Mutating a minibinder against an LtfC/p132/Gp6 beta-sandwich domain-containing protein from Priunavirus

Target sequence: MIENRVLDLSVDSKIAFAYVLKFQDVSVDPQGNTTTTDIDITGATFKSSIKDSLDDDGRLITDIDIRVATPNAGIATMTITKDKVDILEKAAVKDREKYNPRIRFVGYYDVIMTMPNKTPIRILEGKVYINDGVTG

Starting binder: SKIRVKSAILTLYKDGSWTARLVFTDGTVETGDGPPGSYKKLDNNYSFEYEDDDDDYLVVLDYDPNKNTVYALFVNEDTGDIDESKSFKAKKQ

All structures and binding effects described here were computed rather than measured.

Round 1. The first mutation was Asn45Gln, on binder strand 5. The asparagine lay against target Tyr19 and Val20 and hydrogen-bonded to the Val20 backbone. Predicted affinity stayed about the same. Glutamine reproduced those contacts, so the longer amide apparently did the same job. The starting binder remained the best design so far.

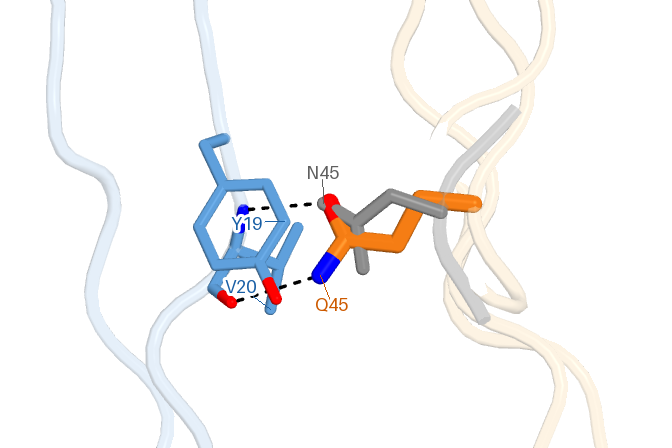
Asn45Gln beside target Tyr19 and Val20, with the old side chain gray, the new one orange and target residues blue. Dashes in these pictures mark polar contacts in a single prediction; the description keeps to bonds found in a majority of the models.

Round 2. Asp62Leu replaced a strand 6 carboxylate that rested on target Val20. Modeling suggested that the binder gained affinity. Leucine touched both Val20 and Lys22 of the target, and binder Asp43 and Val60 picked up contact with target Tyr19, although binder Asp64 now sat near the like-charged target Asp38. A hydrocarbon probably suited the valine and the lysine's aliphatic stem better than a charge did. This became the best design so far.

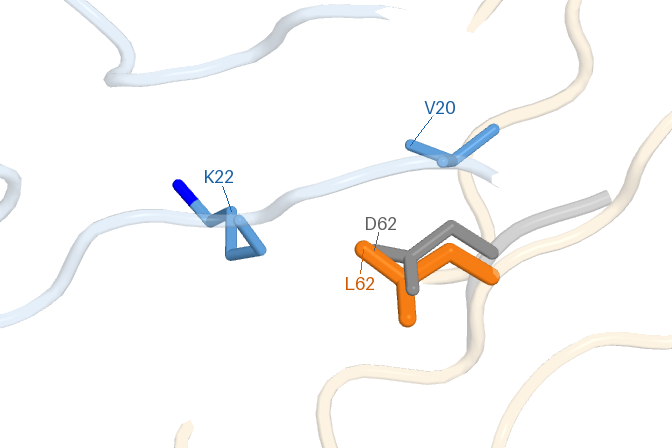
Asp62Leu with target Val20 and Lys22.

Round 3. Asp43Ser and Asn45Leu went in together. Asp43, in a binder loop, formed a salt bridge with target Arg5 and touched and hydrogen-bonded to Tyr19, while Asn45 bonded to the target's Val20 backbone. The pair was predicted to hinder binding and was dropped. Serine made no lasting contact, and leucine kept the packing against Tyr19 and Val20 but lost the hydrogen bond. Binder Leu42 also left target Phe17 and Tyr19. These losses likely outweighed some gains elsewhere, though neither mutation could be singled out.

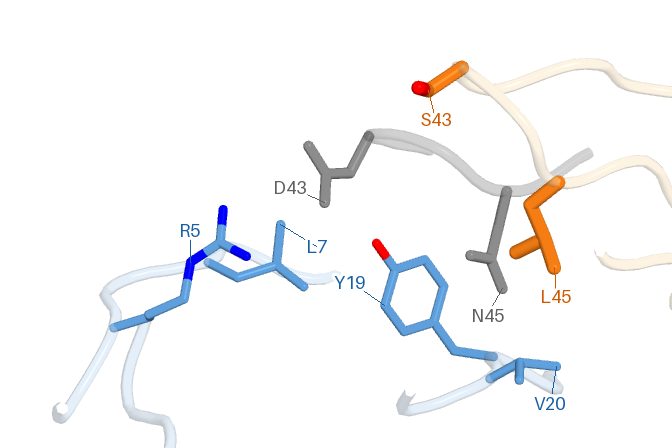
Asp43Ser and Asn45Leu with target Arg5, Leu7, Tyr19 and Val20.

Round 4. Glu84Leu changed a binder loop residue that had no persistent contact with the target. The modeled grip neither tightened nor loosened appreciably. Leucine only grazed target Ala69, presumably burying too little surface to help, and it was not kept.

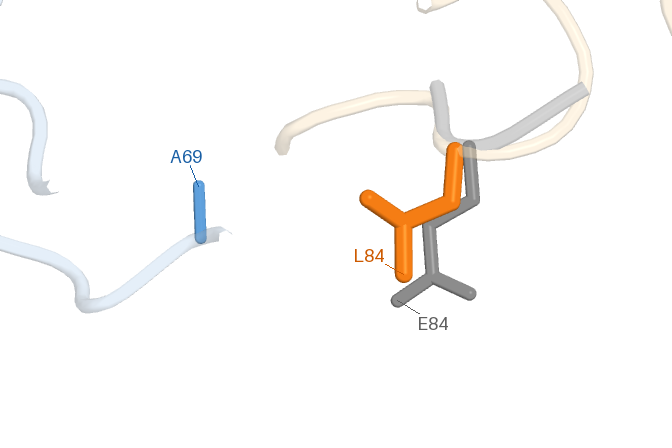
Glu84Leu near target Ala69.

Round 5. Lys40Ser shortened a strand 4 side chain that hydrogen-bonded to the target's Ser10 backbone and formed a salt bridge with Asp12. Predicted affinity was essentially unchanged. Serine gave up both interactions but made its own hydrogen bond to Asp12, which may have compensated. Lys40 stayed.

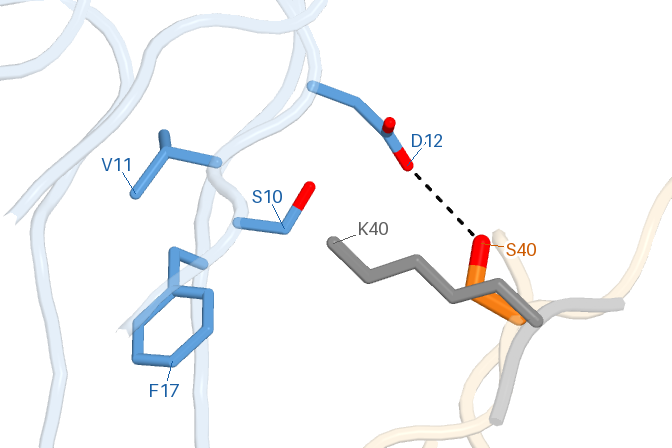
Lys40Ser with target Ser10, Val11, Asp12 and Phe17.

Round 6. Val60Thr and Val75Phe changed binder strands 6 and 7. Val60 contacted target Ala18, Tyr19 and Val20, whereas Val75 only brushed target Ala18, Thr77 and Thr79. In the model, the binder gained affinity. Thr60 touched just Val20, but Phe75 spread across target Ala18, Val20, Thr77 and Thr79. Binder Asn66 gained a hydrogen bond to target Gln24, and binder Ile82 left target Ala69 and Thr77. The ring plausibly filled space that valine could not, although the mutations were not tested separately. Both were carried into the new best design so far.

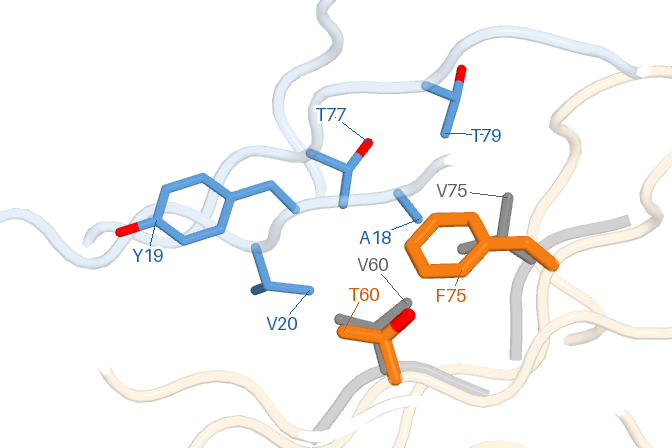
Val60Thr and Val75Phe with target Ala18, Tyr19, Val20, Thr77 and Thr79.

Round 7. Thr69Ser removed a methyl group from a binder strand 7 residue with no stable target contact. It was predicted to be roughly binding-neutral. Serine did not engage the target either, which would explain the indifference, though binder Asp64 stopped leaning on target Lys22. Thr69 was retained.

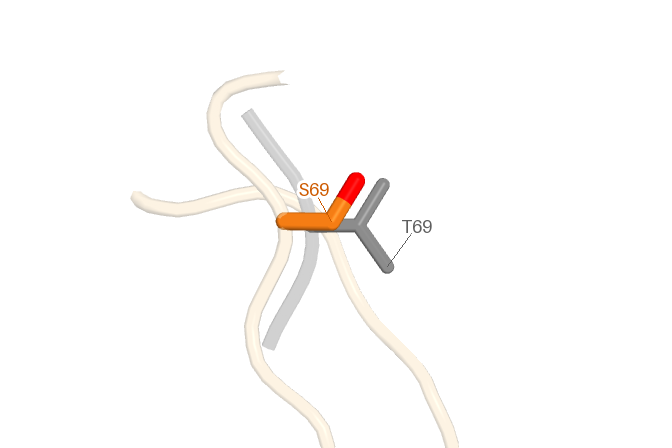
Thr69Ser, with no target residue close enough to draw.

Round 8. Asn45Gln and Glu84Leu were combined on the best design so far. Asn45 held target Tyr19 and Val20, while Glu84 had no regular partner on the target. The predicted grip loosened sharply, and the pair was discarded. Gln45 kept the asparagine's contacts and Leu84 made none. Binder Leu42 and Asp64 lost contact with target Leu7 and Lys22, respectively, while binder Tyr71 reached Lys22. These shifts hardly explained so large a drop from mutations that had each been neutral in earlier backgrounds.

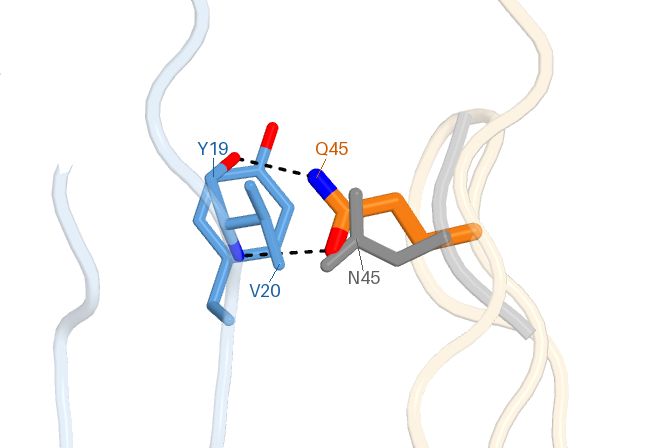
Asn45Gln with target Tyr19 and Val20.

Round 9. Ser47Ala took the hydroxyl off a binder strand 5 residue that had no sustained contact with the target. Predicted affinity went down. Alanine made no contact either, so the interface offered no explanation. Its weaker preference for strands might have mattered, but that is a guess. Ser47 stayed.

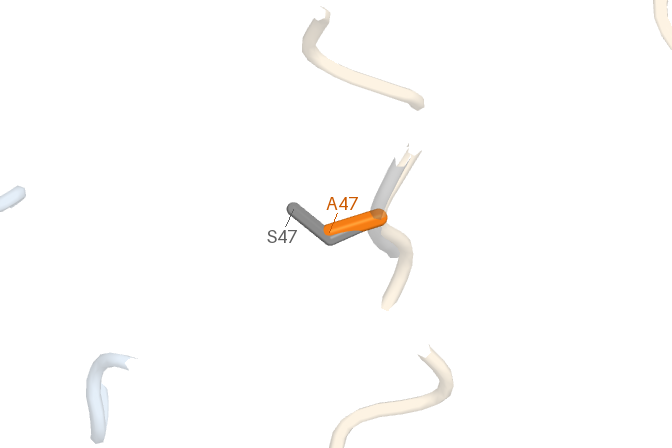
Ser47Ala, with no target residue near enough to show.

Round 10. Lys41Leu was paired with Asn45Gln. Lys41, on binder strand 4, did not steadily touch the target, and Asn45 sat against target Tyr19 and Val20. Modeling suggested a large loss of affinity, so neither was kept. Leu41 found no partner and Gln45 preserved the existing contacts. Farther away, binder Asn66 switched its hydrogen bond from target Gln24 to Thr36, and the backbone of binder Thr79 lost its bond to target Arg67. Any cause was probably indirect and could not be assigned to one mutation.

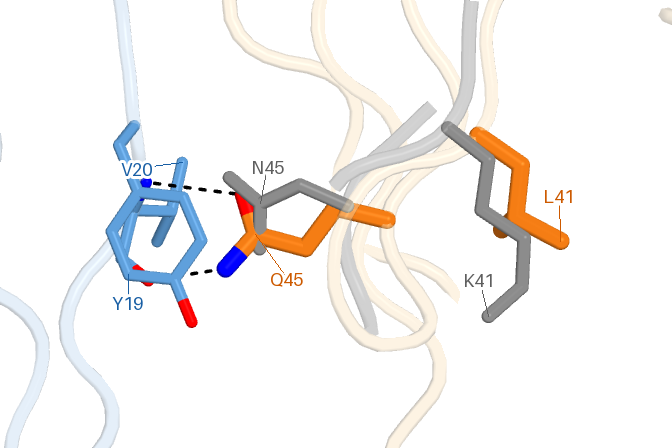
Lys41Leu and Asn45Gln, with target Tyr19 and Val20.

Round 11. Asn45Gln came next with Phe75Leu. Asn45 contacted target Tyr19 and Val20, and the Phe75 ring covered target Ala18, Val20, Thr77 and Thr79. The combination was predicted to hinder binding and was set aside. Gln45 again matched asparagine, but Leu75 reached only Thr77, and binder Asn66 lost its bond to target Gln24. Poorer coverage at position 75 was a plausible cause, though the accompanying mutation left that unproven.

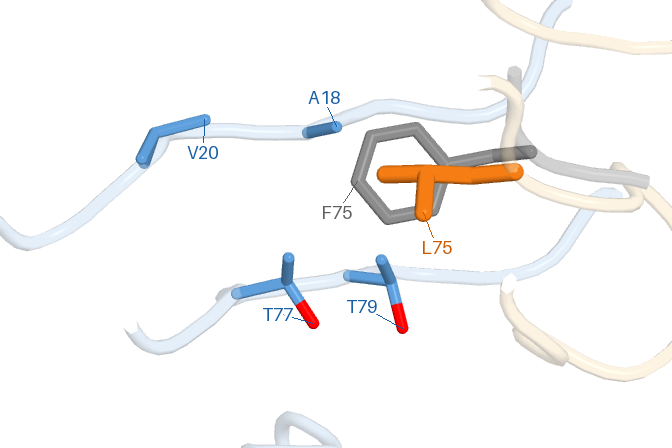
Phe75Leu with target Ala18, Val20, Thr77 and Thr79.

Round 12. Glu77Met altered a binder loop residue that nestled against target Ala16 and Lys82. It hydrogen-bonded to the Ala16 backbone and held Lys82 through both a salt bridge and a backbone-to-backbone bond. The computed grip loosened. Methionine touched only target Ile15, and the bond from binder Thr79 to target Arg67 disappeared. A nonpolar contact apparently could not replace the carboxylate's network, so Glu77 was retained.

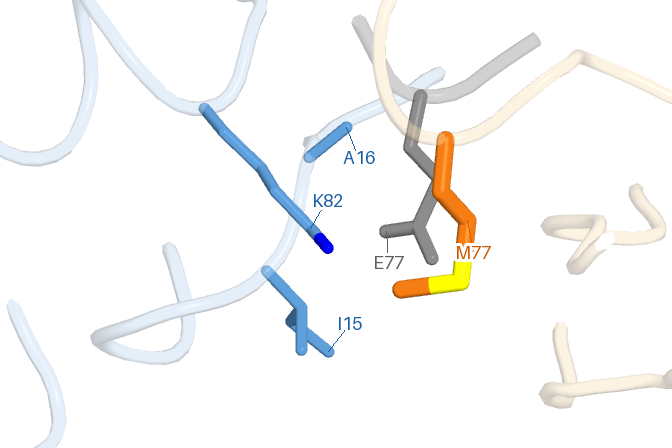
Glu77Met with target Ile15, Ala16 and Lys82.

Round 13. Glu84Leu was tried alone again, now with Thr60 and Phe75 present. The glutamate still had no lasting target contact. Predicted affinity fell, and the mutation was rejected. Leucine made no contact, while binder Glu77 and Thr79 lost their hydrogen bonds to target Ala16 and Arg67, respectively. Given the neutral result in round 4, the cost seemed to depend on the background, perhaps through the shape of this loop.

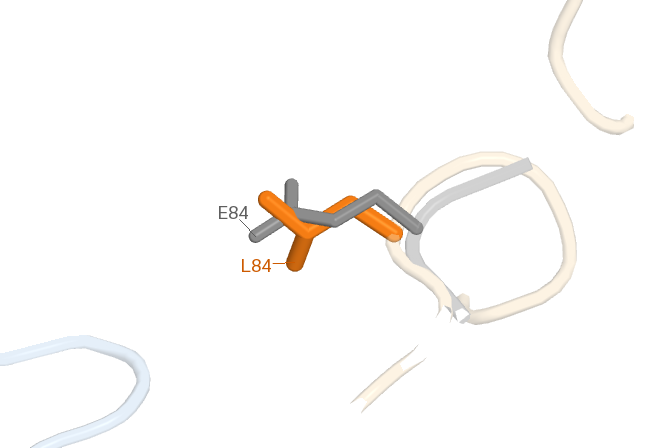
Glu84Leu, with no target residue within drawing range.

Round 14. Asn45Gln was also retested alone, replacing the amide that met target Tyr19 and Val20. Modeling suggested that the binder retained about the same affinity. Glutamine kept the packing and the Val20 backbone bond, while binder Leu42, Asp64 and Phe75 each shed some contact. It seemed a tolerable substitute by itself, even though it had fared poorly in combinations. The best design so far was unchanged.

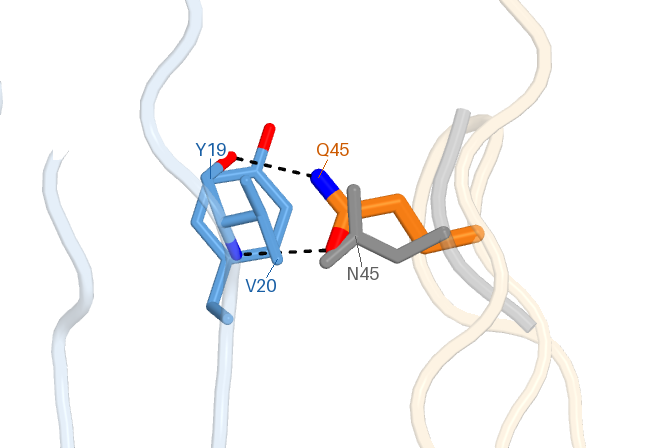
Asn45Gln alongside target Tyr19 and Val20.

Round 15. Glu30Lys reversed a charge on binder strand 3 that had no stable target contact, and Leu42Ser replaced a strand 4 residue seated against target Leu7, Phe17 and Tyr19. Together they were predicted to hinder binding severely and were dropped. Lys30 made no contact, and Ser42 merely skimmed Leu7 and Tyr19. Binder Asp43 lost its packing against Tyr19, and binder Thr79 its bond to target Arg67. Uncovering the hydrophobic patch was the likelier cause, but the charge reversal could have contributed.

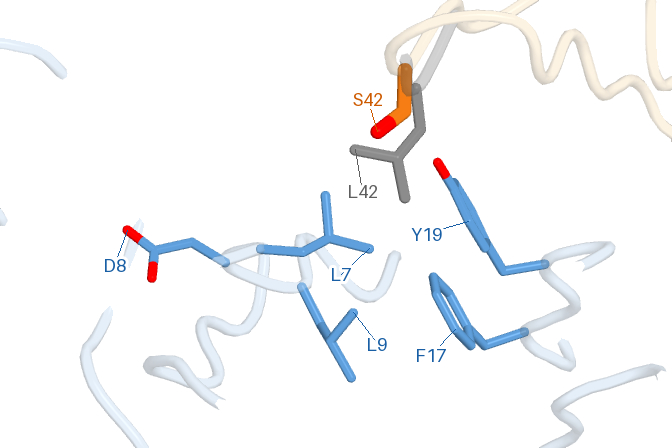
Leu42Ser with target Leu7, Asp8, Leu9, Phe17 and Tyr19.

Round 16. Leu42Tyr put an aromatic ring where leucine met target Leu7, Phe17 and Tyr19. The predicted grip loosened, so Leu42 stayed. Tyrosine kept those partners, added target Leu9 and hydrogen-bonded to the target's Asp8 backbone, yet the bond from binder Thr79 to target Arg67 was lost. The richer local contacts did not explain the decline. Possibly the bulkier ring shifted how the binder sat.

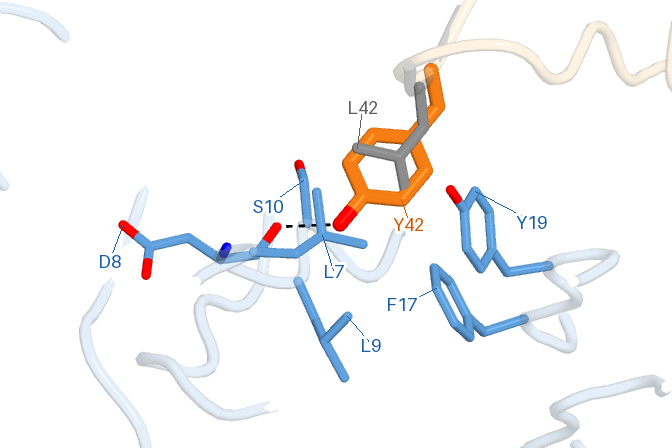
Leu42Tyr with target Leu7, Asp8, Leu9, Ser10, Phe17 and Tyr19.

The best design overall came from round 6 and carried Val60Thr, Asp62Leu and Val75Phe. It had a confidently modeled interface and was predicted to bind better than the starting binder.

Final binder: SKIRVKSAILTLYKDGSWTARLVFTDGTVETGDGPPGSYKKLDNNYSFEYEDDDDDYLVTLLYDPNKNTVYALFFNEDTGDIDESKSFKAKKQ

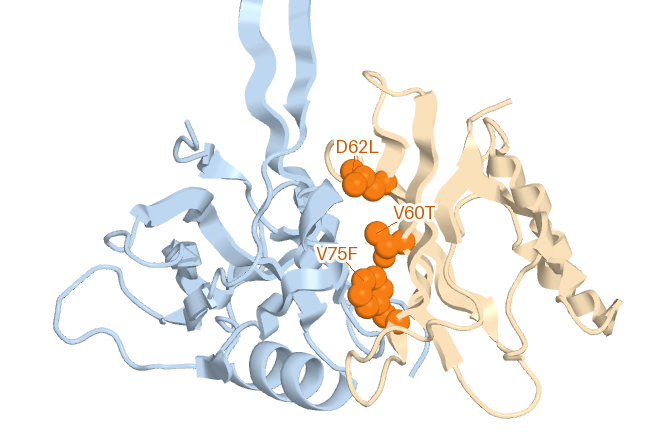
The final complex, with the target pale blue, the binder pale orange and side chains that differ from the start as orange spheres.

The predictions favor nonpolar coverage of the target strand running from Phe17 to Lys22. The clearest evidence is for leucine at binder position 62, against target Val20 and Lys22. Phenylalanine at 75, spanning target Ala18, Val20, Thr77 and Thr79, also looks favorable, with the caveat that it arrived alongside Thr60. At binder position 42, a medium-sized hydrophobe such as leucine appears to suit target Leu7, Phe17 and Tyr19 better than serine or tyrosine.

Around that core, the models favor matched polar groups: binder Glu77 for target Ala16 and Lys82, probably Asp43 for target Arg5 and Tyr19, and an amide at 45 for the target's Val20 backbone, with asparagine the safer choice. Binder position 40 tolerates either lysine or serine opposite target Asp12. The backbone bond from binder Thr79 to target Arg67 also seems worth preserving, since predicted binding fell whenever it vanished, though that is only a correlation.

The predictions argue against trading these polar partners for hydrophobic side chains, or assuming that more contacts mean a better fit. They also caution against treating residues without target contacts, such as binder Ser47 and Glu84, as free to change, and against combining individually neutral mutations without checking them in the current background.